The target is holo-[acyl-carrier-protein] synthase from Leptospira interrogans serogroup Icterohaemorrhagiae serovar copenhageni.

Target sequence: MKISVGNDIVENSRIRDLLEKHGDRFLKRVFSESEREYCSNRKDPIPHLSGRFCVKEAFIKAIEPGDHVILDMREIELFGKEFGKKELVLHGKSKELFLTKGYSGCSVSISHAENYSTAVVVLYKE

Starting nanobody, numbered sequentially along the chain: QVQLQESGGGLVQAGGSLRLSCAASGTDIALQYVGWYRQAPGKEREFVAAIRIGGRTNYADSVKGRFTISRDNAKNTVYLQMNSLKPEDTAVYYCAVYDFSDDTLSTELYWGQGTQVTVSS

Here is the predicted structure of the unmutated complex.
Amino acid sequence: MKISVGNDIVENSRIRDLLEKHGDRFLKRVFSESEREYCSNRKDPIPHLSGRFCVKEAFIKAIEPGDHVILDMREIELFGKEFGKKELVLHGKSKELFLTKGYSGCSVSISHAENYSTAVVVLYKE
Amino acid sequence: QVQLQESGGGLVQAGGSLRLSCAASGTDIALQYVGWYRQAPGKEREFVAAIRIGGRTNYADSVKGRFTISRDNAKNTVYLQMNSLKPEDTAVYYCAVYDFSDDTLSTELYWGQGTQVTVSS
Repeated sequence: MKISVGNDIVENSRIRDLLEKHGDRFLKRVFSESEREYCSNRKDPIPHLSGRFCVKEAFIKAIEPGDHVILDMREIELFGKEFGKKELVLHGKSKELFLTKGYSGCSVSISHAENYSTAVVVLYKE
Repeated sequence: QVQLQESGGGLVQAGGSLRLSCAASGTDIALQYVGWYRQAPGKEREFVAAIRIGGRTNYADSVKGRFTISRDNAKNTVYLQMNSLKPEDTAVYYCAVYDFSDDTLSTELYWGQGTQVTVSS
């Protein structure tokens, strides 16, 4: 088994600043409709947005797309309900690259504190 | 209409430094992928550095540790600080932006006109 690991950490205040300055344009640039609906239903959406931002960045680091390949962050989606397991769902070019590189699965974990959010993405193939 | 104007190029001795600027209009660079590319005579245009939403950066291996990309969102300007310059860094440097449109599914690529960097040995 071969694995590739990506991780990311972000200050929650940076996500808050982007949201305050750019509003829906920021949300629509980075998050899928499903992710925006999930986060908007939270009492404080910032940790949830920050965690998902970290998931997308961690995936990009793990998949190693190359210097001139630009992946749309909306294709790298954290999916799941509030009481169920959450999983990484890939679409478009991000899914194609995952398959072309021969990966068979992935795992994701998110943590957050008052000021920071972080995520780890693990890609694996046999 | 997106427009990009590079500046800051020039002639410099090996080991020297230059700072390139890319002033943008018609788009908000804080929300976009902005990159620096370069093209030497007789060669294909190659990636140098990029800055993404959230301030995340990536670099070509040939420039890591020597070049730094940064952004001033208030001035809508992206910079490339180039240190420890080598003759092989000689090229026309181009700024490029992938412009996200709220109204379409497409992302458009826009280029500046370029600024010449010449590193003499």

All structures and binding effects here are computed predictions, not experimental measurements.

The first variant makes two replacements in the binder's CDR1, D28S and L31W. Asp28 hydrogen-bonds to the target's His22, while Leu31 rests against His22, Arg25 and Phe26 and makes a backbone hydrogen bond to Arg29. As a result of the pair, predicted affinity falls sharply, and no reliable binding pose emerges. Tryptophan may be too bulky here, though the loss of Asp28 could also matter.

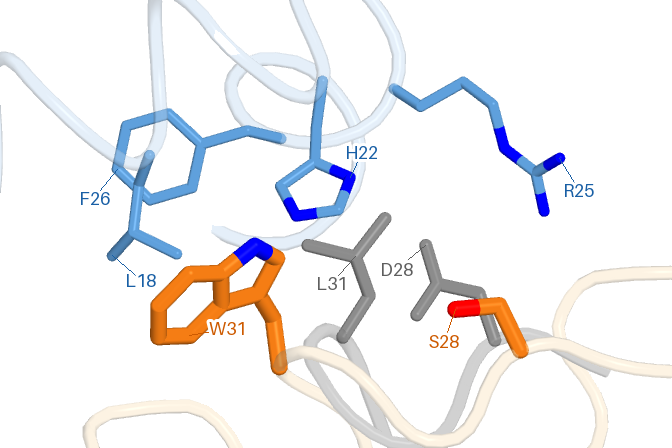
L31W and D28S laid onto the earlier pose near the target's His22, Arg25 and Phe26, with old side chains in gray, new ones in orange and target residues in blue. Dashes in these pictures mark polar contacts in a single prediction; the discussion ignores those that don't recur across predictions.

Next, L31F, R56I and Y98S alter all three binder loops. Besides Leu31, they replace Tyr98, which touches the target's Ile70, and Arg56, which forms a salt bridge with the target's Asp8 and hydrogen-bonds to the backbone of Ile9. In simulations of the complex, this variant is predicted to bind far less favorably than the baseline, still the starting design. Its placement is uncertain. Isoleucine cannot reproduce arginine's polar contacts, but any of the three changes could be responsible.

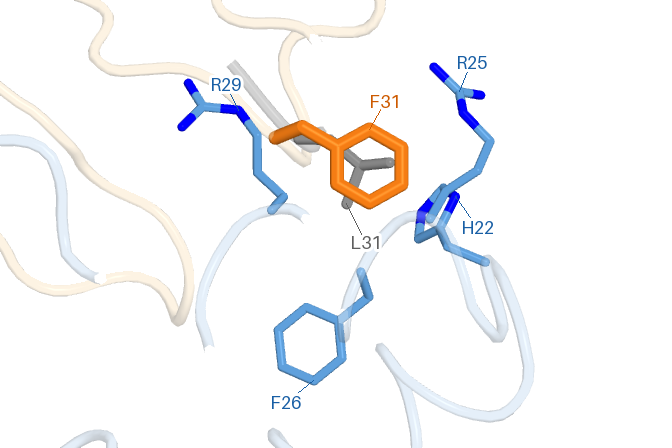
L31F beside the target's His22, Arg25, Phe26 and Arg29.

I53L comes paired with D102W. The binder's Ile53, in CDR2, sits against the target's Phe26, Val30 and Met73, while Asp102 in CDR3 has no consistent partner. Following these replacements, the modelled complex is much less stable. With no dependable pose, the contacts cannot say which change is costly.

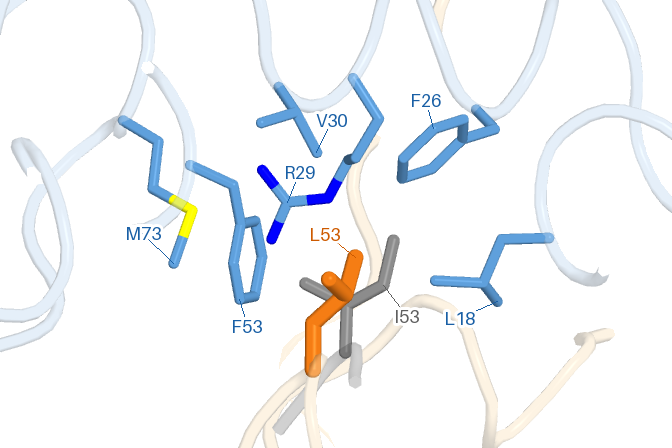
I53L among the target's Leu18, Phe26, Val30, Phe53 and Met73.

Another variant combines L31D with G54R and Y59L in CDR2. The binder's Gly54 only grazes the target's Arg14, Leu18 and Phe53, and Tyr59 grazes its Asp67. Predicted affinity drops steeply, and the binder finds no convincing position. Two new charges near largely nonpolar surfaces are a plausible cause.

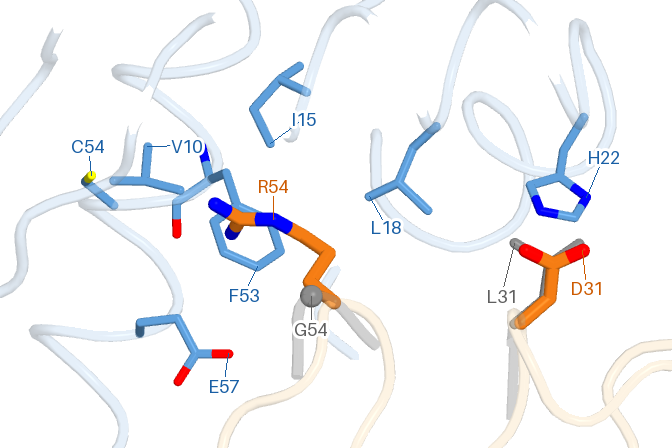
L31D and G54R laid onto the earlier pose near the target's Ile15, Leu18, His22 and Phe53.

I53V shortens the binder side chain that meets the target's Phe26, and F100R replaces a CDR3 ring lying against the target's Arg29 and Arg74. In simulations, this variant is predicted to bind far less favorably than the baseline and has no well-defined pose. A positive charge between two arginines could be repelled, and valine may fill less of the hydrophobic patch.

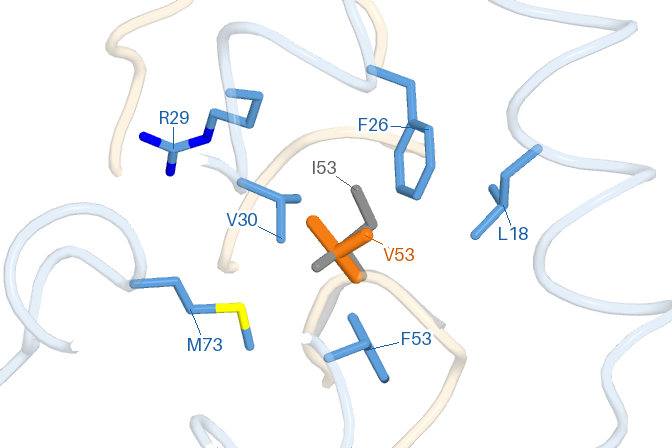
I53V near the target's Phe26, Val30, Phe53 and Met73.

L31D is now paired with D102N, exchanging the binder's leucine by the target's Phe26 and neutralizing an aspartate with no regular contact. Following these changes, the predicted complex is much less stable, again without a trustworthy pose. Since D102N is mild and away from the main contacts, the loss of Leu31 is the likelier cause.

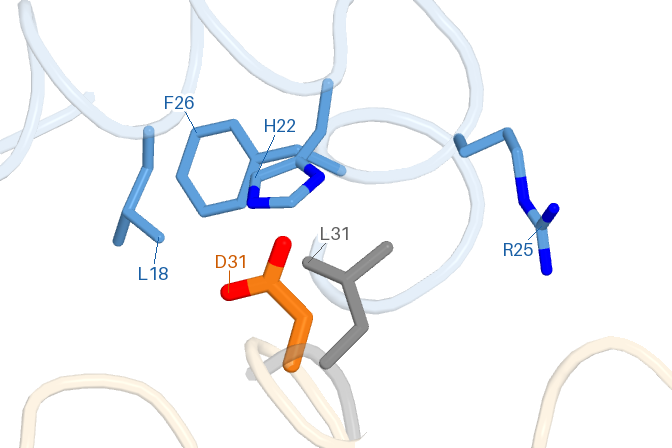
L31D laid onto the earlier pose near the target's Leu18, His22, Arg25 and Phe26.

G54L, on its own, adds a side chain where the binder's glycine just brushes the target's Arg14, Leu18 and Phe53. As a result, predicted affinity rises greatly, and this variant becomes the baseline. Leu54 nestles against all three residues and Ile15, and its backbone hydrogen-bonds to Arg14. The binder's Ile53 gains the target's Leu18 and Phe53 while losing its Val30. Leucine seems to fill a vacant hydrophobic space between the target's helices.

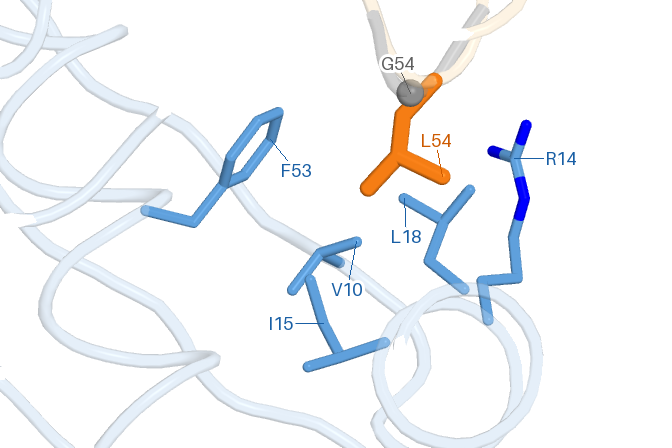
G54L beside the target's Val10, Arg14, Ile15, Leu18 and Phe53.

R52K changes the CDR2 residue that forms a salt bridge with the target's Glu57. In simulations, the variant is predicted to bind about as favorably as the baseline, so Arg52 stays. Lysine keeps the bridge, although the binder's Arg56 loses its packing against the target's Phe53 and Glu57. Either positive side chain appears to serve.

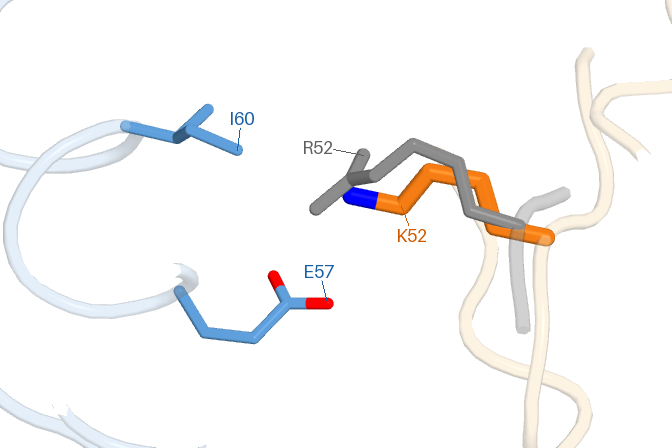
R52K with the target's Glu57 and Ile60.

L31P and L54Y replace two binder leucines, one by the target's His22 and Phe26, the other by its Ile15 and Leu18. Following these replacements, the modelled complex is far less stable, with no credible pose. Proline constrains the backbone and lacks an amide hydrogen, and tyrosine may overfill its space, but the effects cannot be separated.

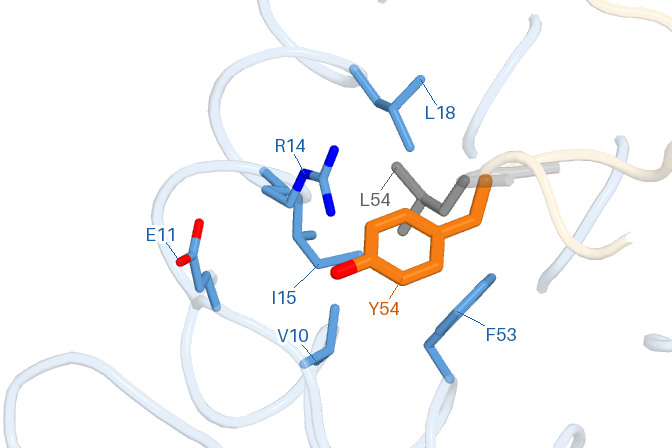
L54Y near the target's Arg14, Ile15, Leu18 and Phe53.

A30V and G55D enlarge two small binder residues. Ala30 in CDR1 lightly touches the target's His22, and Gly55 in CDR2 lightly touches its Arg14. As a result of the pair, predicted affinity increases, and both join the baseline. Val30 now packs against His22, and Asp55 forms a salt bridge with Arg14, which gives up its hydrogen bond to the binder's Leu54. Either new contact could account for the gain.

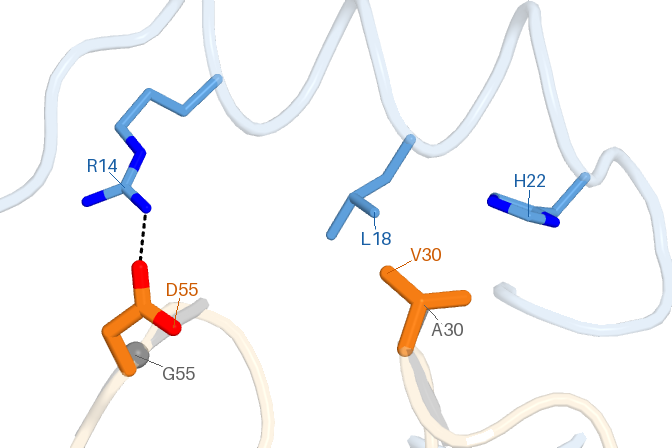
A30V and G55D with the target's Arg14, Leu18 and His22.

R52N, I53Y and Y98W alter the binder's bridge to the target's Glu57, its packing against Leu18, Phe26 and Phe53, and its contact with Ile70. In simulations, this variant is predicted to bind far less favorably than the baseline. Asn52 hardly reaches Glu57, Tyr53 trades the target's Phe26 for its Val30, and Trp98 still meets Ile70. The bridge from the binder's Asp55 to Arg14 also disappears. Losing two salt bridges probably contributes, though no single replacement can be blamed.

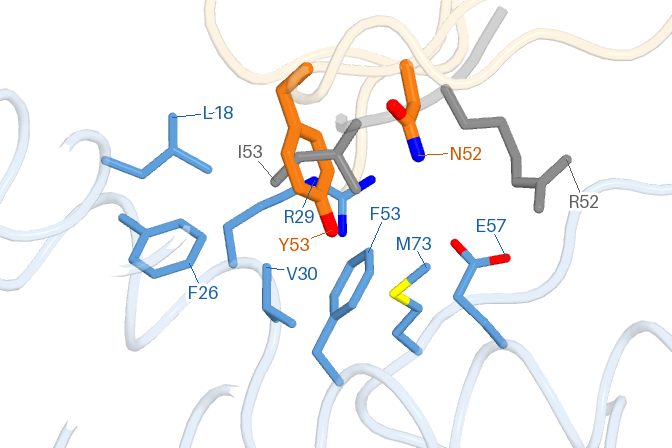
I53Y and R52N near the target's Leu18, Phe26, Val30, Phe53 and Glu57.

S101G, L105G and T107Y all lie in the binder's CDR3. Ser101 skims the target's Arg29, while Leu105 and Thr107 make no lasting contact. Following these replacements, the predicted complex is more stable, and all three are carried forward. Gly101 and Gly105 make backbone hydrogen bonds to the target's Arg74 and Asp72, respectively, and Tyr107 just reaches its Lys93. The binder's Thr104 also settles against Arg74 and Glu75. Glycine's flexibility may let the loop lie closer, but the credit belongs to the set.

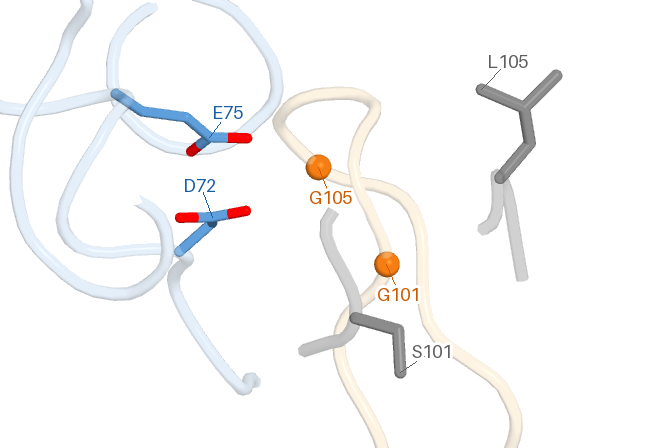
L105G and S101G near the target's Asp72 and Glu75, with the old binder laid onto the new pose.

D103E lengthens a binder side chain in only marginal contact with the target's Asp72 and Arg74. Predicted affinity holds, and the baseline keeps Asp103. Glutamate is just as peripheral, so the extra length apparently finds nothing to engage.

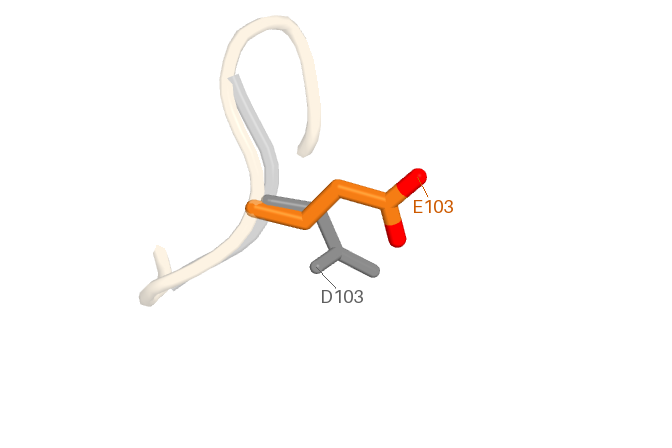
D103E, with no target residue close enough to be drawn.

T104D puts a charge on the binder residue resting against the target's Arg74 and Glu75. In simulations, the variant is predicted to bind less favorably than the baseline. Asp104 loses that packing and only brushes Asp72 and Arg74. The target's nearby acidic residues may repel it more than Arg74 attracts it.

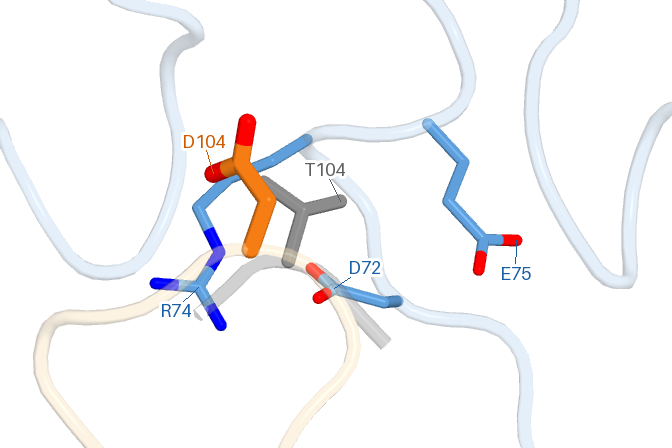
T104D beside the target's Asp72, Arg74 and Glu75.

D102E changes a binder residue whose backbone now hydrogen-bonds to the target's Arg74. Following this replacement, the modelled complex is about equally stable, and Asp102 is retained. Glutamate keeps the same bond, as expected for a contact that does not use the side chain.

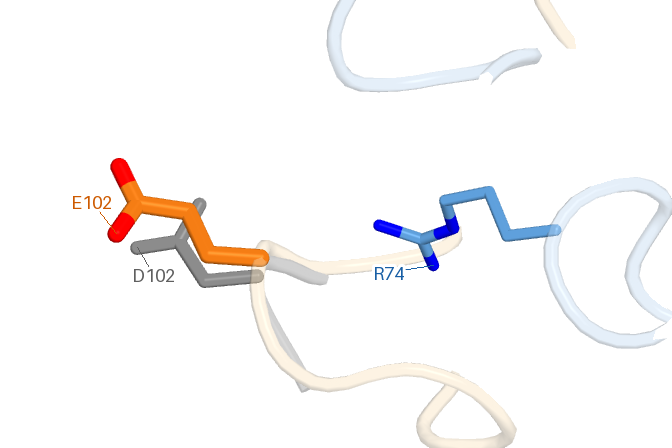
D102E with the target's Arg74.

I53L returns alongside L54D. The binder's Ile53 contacts the target's Leu18, Phe26 and Phe53, while Leu54 contacts Arg14, Ile15, Leu18 and Phe53. As a result of the pair, predicted affinity decreases. Leu53 keeps all three partners. Asp54 gains a salt bridge and a backbone hydrogen bond to Arg14 but loses Ile15 and Leu18, suggesting that hydrophobic packing is worth more here than another charge pair.

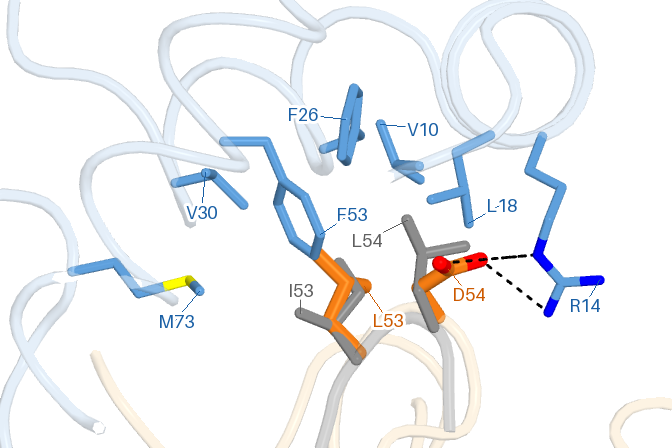
L54D and I53L near the target's Arg14, Leu18, Phe26 and Phe53.

The best design overall carries A30V, G54L, G55D, S101G, L105G and T107Y. It has a confidently modelled interface and is predicted to bind far better than the starting nanobody.

Final sequence: QVQLQESGGGLVQAGGSLRLSCAASGTDIVLQYVGWYRQAPGKEREFVAAIRILDRTNYADSVKGRFTISRDNAKNTVYLQMNSLKPEDTAVYYCAVYDFGDDTGSYELYWGQGTQVTVSS

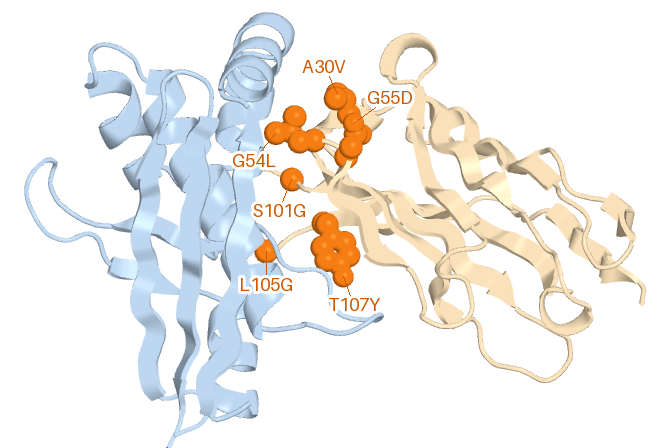
The whole final complex, with the target in pale blue, the binder in pale orange and side chains that differ from the start as orange spheres.

For this target, the predictions favor aliphatic side chains against the helical surface formed by its Ile15, Leu18, Phe26 and Phe53. Leucine at binder position 54 has the clearest support, with isoleucine beside it at 53. Leu31 also looks worth keeping, since every variant that replaces it fares much worse, though always with other changes present.

Around that core, the favored design matches charges: arginine or lysine at binder position 52 for the target's Glu57, Asp55 for its Arg14, and Arg56 for its Asp8. The binder's Val30 covers the target's His22, and Tyr33, Tyr98 and Phe100 meet its Ile70. In CDR3, the predictions favor a loop with glycines at 101 and 105, backbone hydrogen bonds to the target's Asp72 and Arg74, and threonine at 104. Binder positions 102 and 103 accept either acidic residue.

The predictions argue against aspartate at binder position 104. Less directly, because the evidence comes from combined replacements, they also discourage charged or aromatic residues at 31 and 54, and giving up the positive charges at 52 and 56.